# A minibinder against a Vibrio superfamily II DNA and RNA helicase

The binder covers a largely hydrophobic surface of this Vibrio helicase, where strand side chains lie beside a helix. An exposed strand edge borders the patch, and charged and polar loops surround it.

Target sequence: MFHLHTTNRLAVTHHHWAHQSESIKRLAGLSDQKQWILFTAECPRPSLDIFSSYNVNCGNMIHLKPSKTLCERAIVEKAIKSRNASAIVASNKISTFDQKVLSDLAAEYGCQVIFIEKGHMHYH

Starting binder, 64 residues: DKDYAERLLKFLLALYPSLKKPAEGIAKRVKSGNFEFKSMLKEIASFLEKHEGVEIDLPGVKLN

Computed backbone of the complex, before any changes:
Amino acid sequence: MFHLHTTNRLAVTHHHWAHQSESIKRLAGLSDQKQWILFTAECPRPSLDIFSSYNVNCGNMIHLKPSKTLCERAIVEKAIKSRNASAIVASNKISTFDQKVLSDLAAEYGCQVIFIEKGHMHYH
Amino acid sequence: DKDYAERLLKFLLALYPSLKKPAEGIAKRVKSGNFEFKSMLKEIASFLEKHEGVEIDLPGVKLN
């Protein structure tokens, strides 16, 4: 009767972070005051109201804007090797091969990398 | 906050080694407490934009 499968009615273009609840929950456990949460330029700017509702320490968030000298993959690799980030959020435009390479590297350096959708087909 | 500024400099230095020289002066002022956070950020941001072509954003920090 009211049972319509309209779970995708939320406008993805306006609520990108709302569709990332599982990723945001993971960040809450990683957001201590001594390590950073890096968002690459390809990610939407973090929505403070959503992230704080999951108890993320938003003061540890840093969002980079486009770089002329480093591609997204290179920035993620440098951040992993820095040992100063507990989490790195990057776009899924990074190839699945590189995602695996970066995830393995992150495990070695004691941080987590999360890959999210940046450009969704529904945005057009 | 002094501790927050020192942590930020440490992270940015790890990402962008070209900051090493300018950051020495900034770090000294931060350690002594003789700094204003917005001014420190503008100095770092200007250097990064000029030499690395990057802009940083701290979503959880009010700068106004």

Every structure and binding outcome described here is computed, not measured.

In the starting design, the binder's first helix lays Tyr4, Arg7, Leu8 and Phe11 around target Trp36, and Leu15 against the target helix. A binder loop, Val54 to Pro59, runs along the strand edge and makes backbone hydrogen bonds with target His63 and Lys65. Each mutant is made from the best design so far and compared with it. Edits always refer to binder residues.

## The third helix and the patch around target Trp36

Glu52Phe is predicted to make the starting design a looser binder. Glu52, in the binder's third helix, hydrogen bonds through its backbone to target Thr69, whereas phenylalanine finds no lasting partner. Nearby binder Val54 also loses target Ser67. The bulky ring may shift this end of the helix.

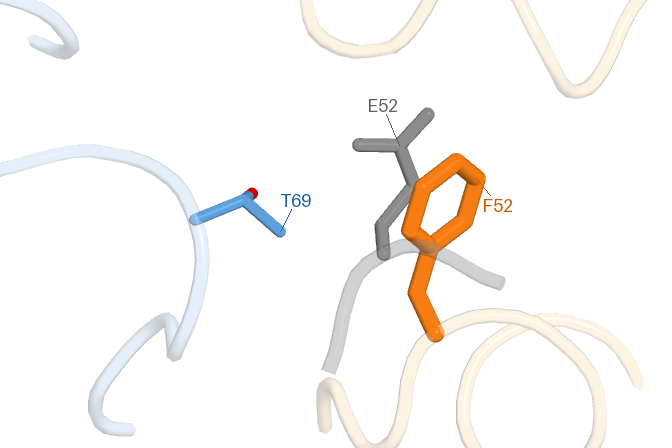
Glu52Phe beside target Thr69, with the old side chain in gray, the new one in orange and the target in blue. In every panel, a dashed line is a polar contact in that particular model; the text goes by what most predictions agree on, which may be fewer bonds.

For Leu8Arg/Glu52Gln, the computed verdict is strongly detrimental. Binder Leu8 originally rests on target Trp36 and binder Glu52 bonds to target Thr69, but the mutant cannot be placed reliably on the target. A charge in the hydrophobic patch is a plausible cause, although the two edits are not separated.

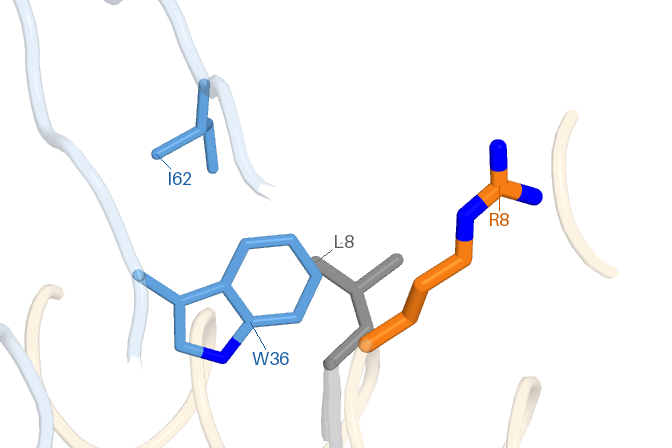
Leu8Arg, overlaid on the earlier design's pose, with target Trp36 and Ile62.

With Tyr4Leu/Leu8Pro, the binder is expected to bind far less avidly. Both original residues lie against target Trp36, and Tyr4 also hydrogen bonds to the backbone of target Gly59. The mutant has no dependable binding mode. Proline lacks a backbone amide hydrogen and may disrupt the first helix, while losing the tyrosine could add to the damage.

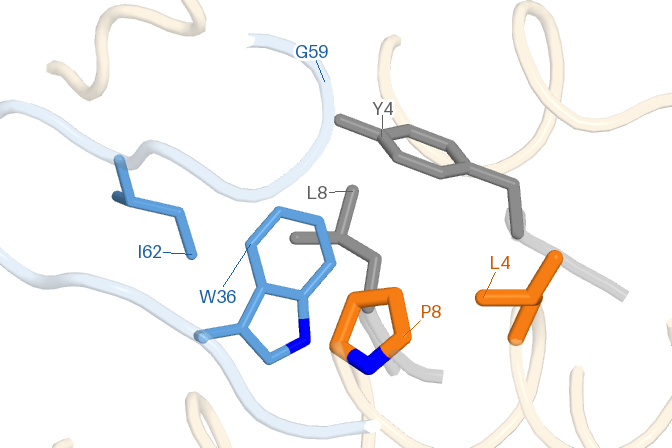
Tyr4Leu/Leu8Pro with target Trp36, Gly59 and Ile62.

Glu52Leu leaves predicted binding about unchanged and is not kept. Like phenylalanine, leucine gives up the bond to target Thr69, while binder Asp3 gains a salt bridge to target Lys34. The lost bond therefore seems dispensable, and the phenylalanine penalty more likely reflects size or shape.

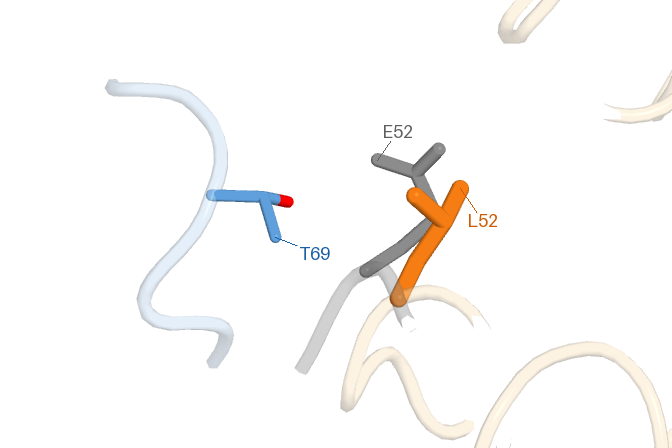
Glu52Leu beside target Thr69.

## The strand edge and the face of the first helix

Glu55His makes the modelled binder neither tighter nor looser. Both glutamate and histidine lean on target Lys65 and pair with it backbone to backbone. That bond needs no particular side chain, which probably explains the tolerance at this loop position.

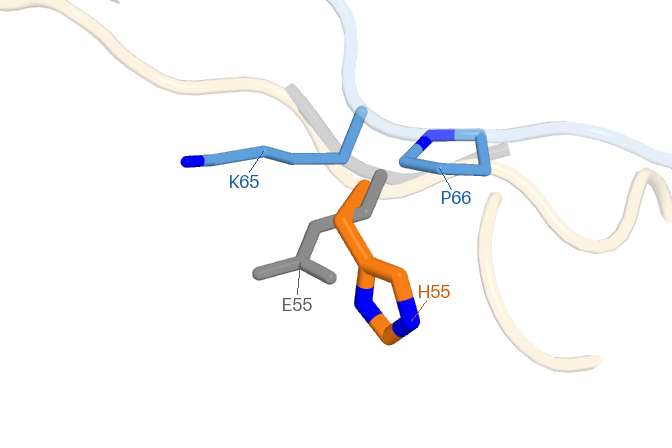
Glu55His with target Lys65 and Pro66.

Arg7Asn comes out as inconsequential in the prediction. Asparagine keeps the backbone hydrogen bond to target Trp36, but loses arginine's packing against that residue and its hydrogen bond to target Asn60. These side-chain contacts from the first helix appear to contribute little.

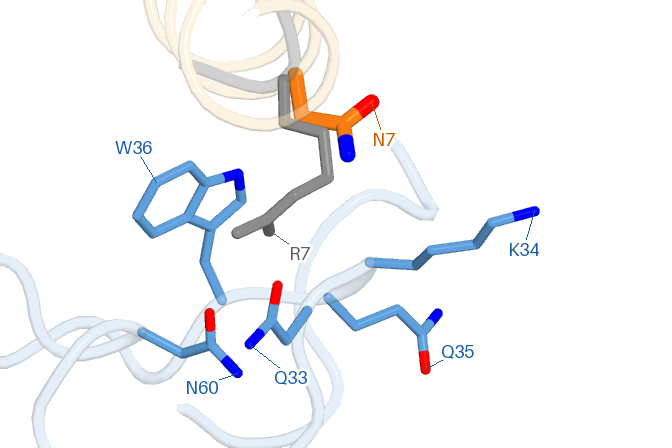
Arg7Asn with target Gln33, Lys34, Gln35, Trp36 and Asn60.

With Leu15Ala, the model suggests less avid binding. Leucine sits against Lys78 and Ala79 of the target helix, while alanine only grazes target Lys78 and Ser82. Binder Phe11 also loses target Ala85. A methyl group seems too short to fill the space between the helices.

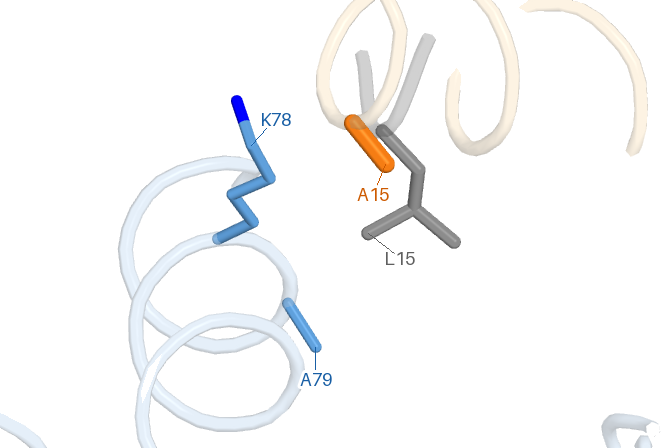
Leu15Ala facing target Lys78 and Ala79.

Phe11Thr weakens predicted binding. The phenyl ring occupies the middle of the patch, among target Trp36, Leu38, Ile62, Asn84 and Ala85. Threonine reaches only Trp36 and Asn84 of that group. It adds a hydrogen bond to the tryptophan, which apparently cannot repay the lost hydrophobic burial.

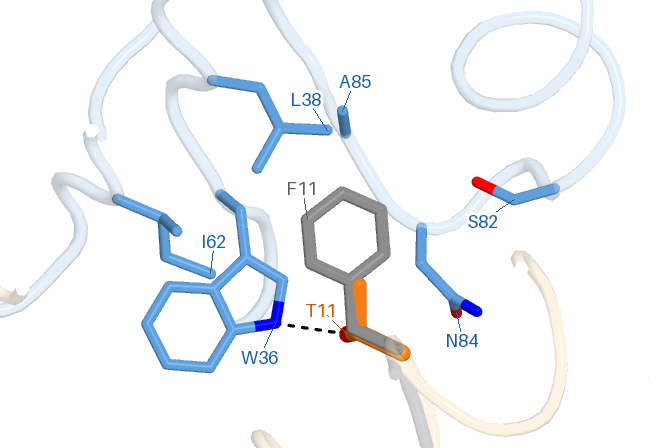
Phe11Thr among target Trp36, Leu38, Ile62, Ser82, Asn84 and Ala85.

Tyr4Ile/Asp57Leu is predicted to give neither a tighter nor a looser binder. Isoleucine loses target Gly59 and merely brushes target Trp36. In the loop, leucine forfeits the salt bridge to target Arg45 but preserves the backbone bond to target His63. New contacts, including binder Leu58 against target Trp36, may compensate.

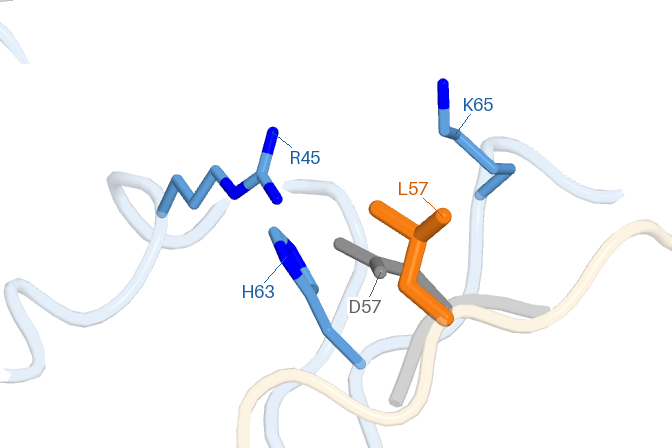
Asp57Leu with target Arg45, His63 and Lys65.

The computed verdict on Leu15Gln is detrimental. Glutamine still lies against target Lys78 and Ala79 and adds a hydrogen bond to target Ser82. However, binder Phe11 and Ala14 lose their packing with target Ala85 and Ser82, respectively. A polar amide seems a poor substitute for leucine here, and the starting design remains the best so far.

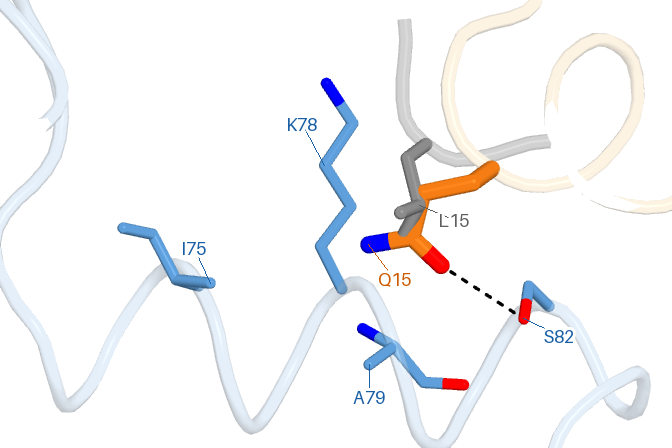
Leu15Gln with target Ile75, Lys78, Ala79 and Ser82.

## The rim of the interface

With Leu19Ala/Glu55Lys, the binder is expected to bind more avidly, and both edits carry forward. Position 19, in the binder's second helix, has no persistent target contact before or after. Lysine at 55 holds target Lys65 just as glutamate does. Elsewhere, binder Asp3 and Arg7 gain target Lys34, while binder Lys10 and Ala14 lose their contacts. These shifts do not clearly explain the gain, and neither edit can be credited alone.

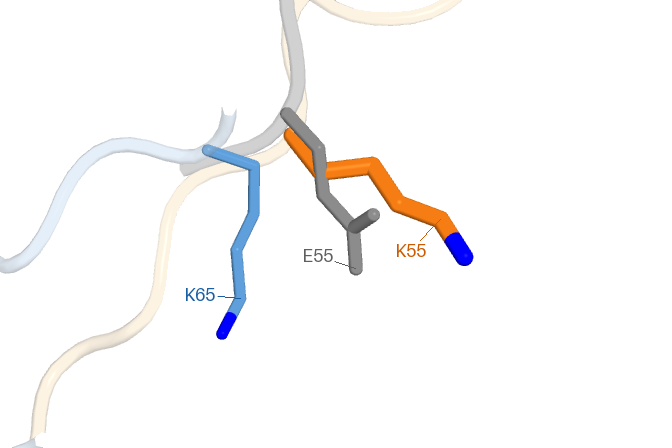
Glu55Lys alongside target Lys65.

Asp1Ser/Glu52Ala strengthens predicted binding and becomes the best design so far. The binder's first residue makes no stable target contact in either form. Glu52 has none in this background either, and alanine only skims target Thr69. Binder Asp57 gains packing against target Lys65. A smaller side chain at 52 or the removal of negative charge might help, but the contacts leave the cause open.

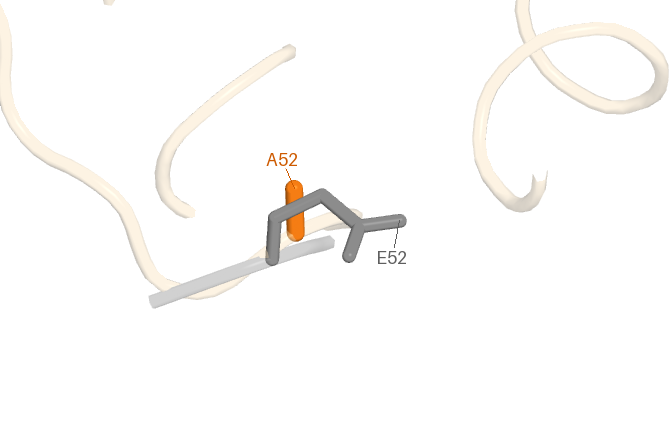
Glu52Ala, with no target residue near enough to be drawn.

## The hydrophobic patch and its flanks

Leu8Phe/Ala52Glu is predicted to make a looser binder than the best design so far. Binder Leu8 now touches both Trp36 and Ile62 of the target, and phenylalanine does the same. Glutamate restores the backbone bond to target Thr69. Since the mutant undoes part of the preceding pair, the loss cannot be assigned to the ring alone.

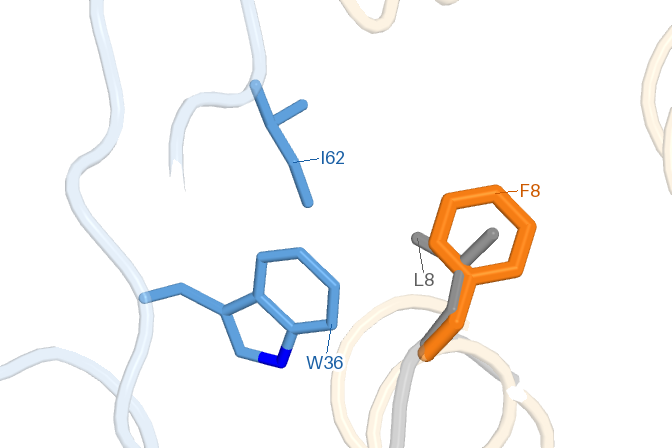
Leu8Phe against target Trp36 and Ile62.

For Leu8Ala/Leu15Gln, the prediction is strongly detrimental. The two leucines normally support the first helix on either side of binder Phe11, one on target Trp36 and Ile62, the other on target Lys78 and Ala79. Without them, no convincing bound arrangement emerges. Leu15Gln is already unfavorable in the starting design, and shrinking position 8 probably compounds it.

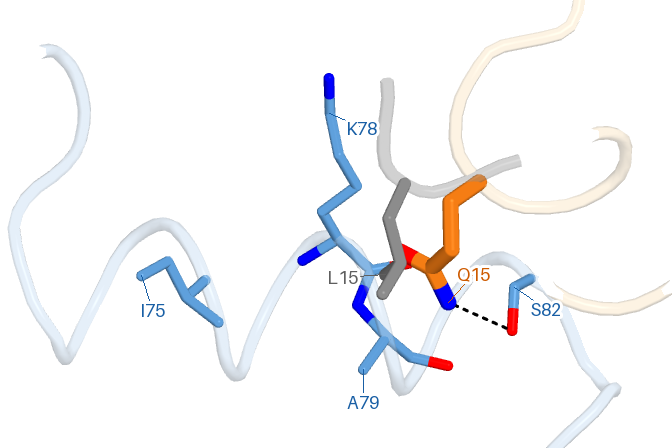
Leu15Gln from the double mutant, with target Ile75, Lys78, Ala79 and Ser82.

With Pro59Trp, the binder is modelled to bind far less avidly. The loop proline rests on target Pro46 and Met61. Tryptophan keeps both, adds a backbone bond to the methionine, and reaches target Arg45, Leu48 and Cys58. Meanwhile, binder Tyr4, Leu8 and Asp57 lose packing with target Gly59, Ile62 and His63, respectively. The indole may win its local contacts by displacing the rest of the binder.

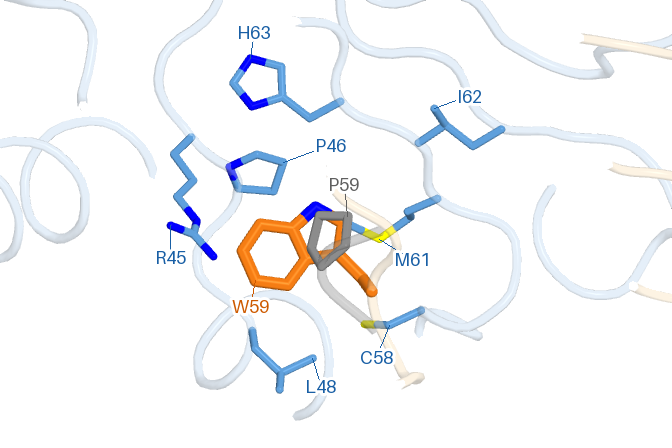
Pro59Trp with target Arg45, Pro46, Leu48, Cys58, Met61, Ile62 and His63.

Leu15Tyr greatly weakens predicted binding. Tyrosine retains target Lys78 and Ala79 and hydrogen bonds to the backbone of target Ile75. Although some contacts form elsewhere, binder Leu8 loses target Ile62 and binder Phe11 loses target Ala85. Taken with alanine and glutamine, this suggests a site suited to a medium-sized nonpolar side chain.

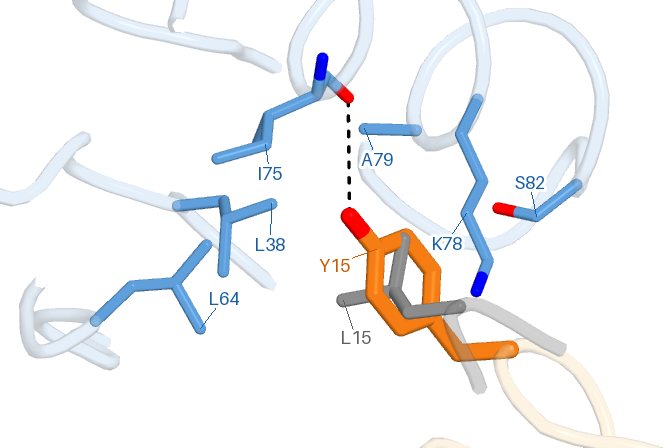
Leu15Tyr with target Leu38, Leu64, Ile75, Lys78, Ala79 and Ser82.

Leu8Tyr is predicted to make a tighter binder, and it is kept. Tyrosine has the same partners as leucine, target Trp36 and Ile62, so the contacts alone do not explain the gain. Its ring may cover them more fully while the hydroxyl tolerates solvent. Phenylalanine appears here only together with Ala52Glu, so the roles of ring and hydroxyl remain unresolved.

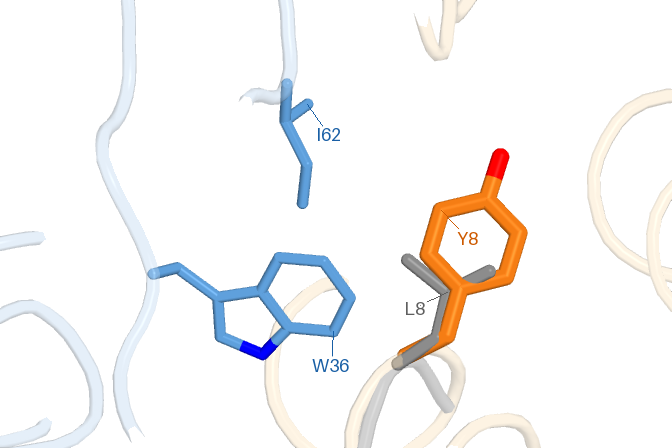
Leu8Tyr against target Trp36 and Ile62.

## The whole interface

The best design overall carries Asp1Ser/Leu8Tyr/Leu19Ala/Glu52Ala/Glu55Lys. It ranks far above the start in predicted binding, and its interface is modelled with confidence.

Final sequence: SKDYAERYLKFLLALYPSAKKPAEGIAKRVKSGNFEFKSMLKEIASFLEKHAGVKIDLPGVKLN

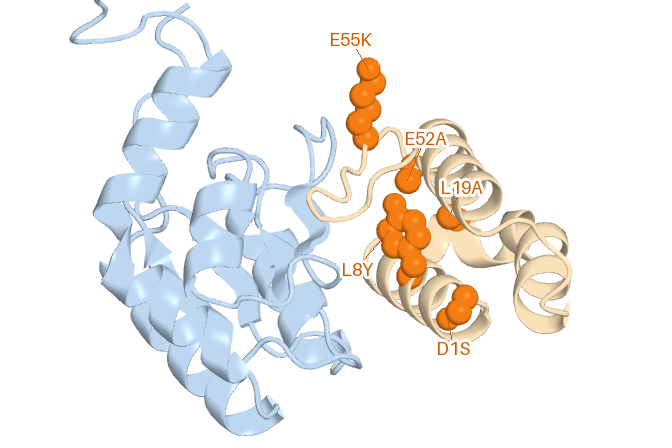
The final complex, with the target in pale blue, the binder in pale orange and side chains that differ from the start as orange spheres.

The predictions favor a first helix with a well-fitted hydrophobic face. Tyrosine at binder position 8 covers target Trp36 and Ile62, phenylalanine at 11 fills the central patch, and leucine at 15 meets the target helix. Position 15 looks especially selective, since smaller, polar and larger replacements all fare worse.

Along the strand edge, the favored designs pair the backbone of binder positions 55 and 57 with target Lys65 and His63, with some freedom in the side chains, and keep a compact proline at 59. Alanine at 19 and 52, serine at 1 and lysine at 55 are supported only as parts of paired edits.

The predictions argue against bulky rings at binder positions 15, 52 and 59 and a small polar residue at 11. Arginine, proline and alanine at 8 also look risky, though each is seen only alongside another edit. An extra hydrogen bond is not expected to help when it costs packing on the central patch.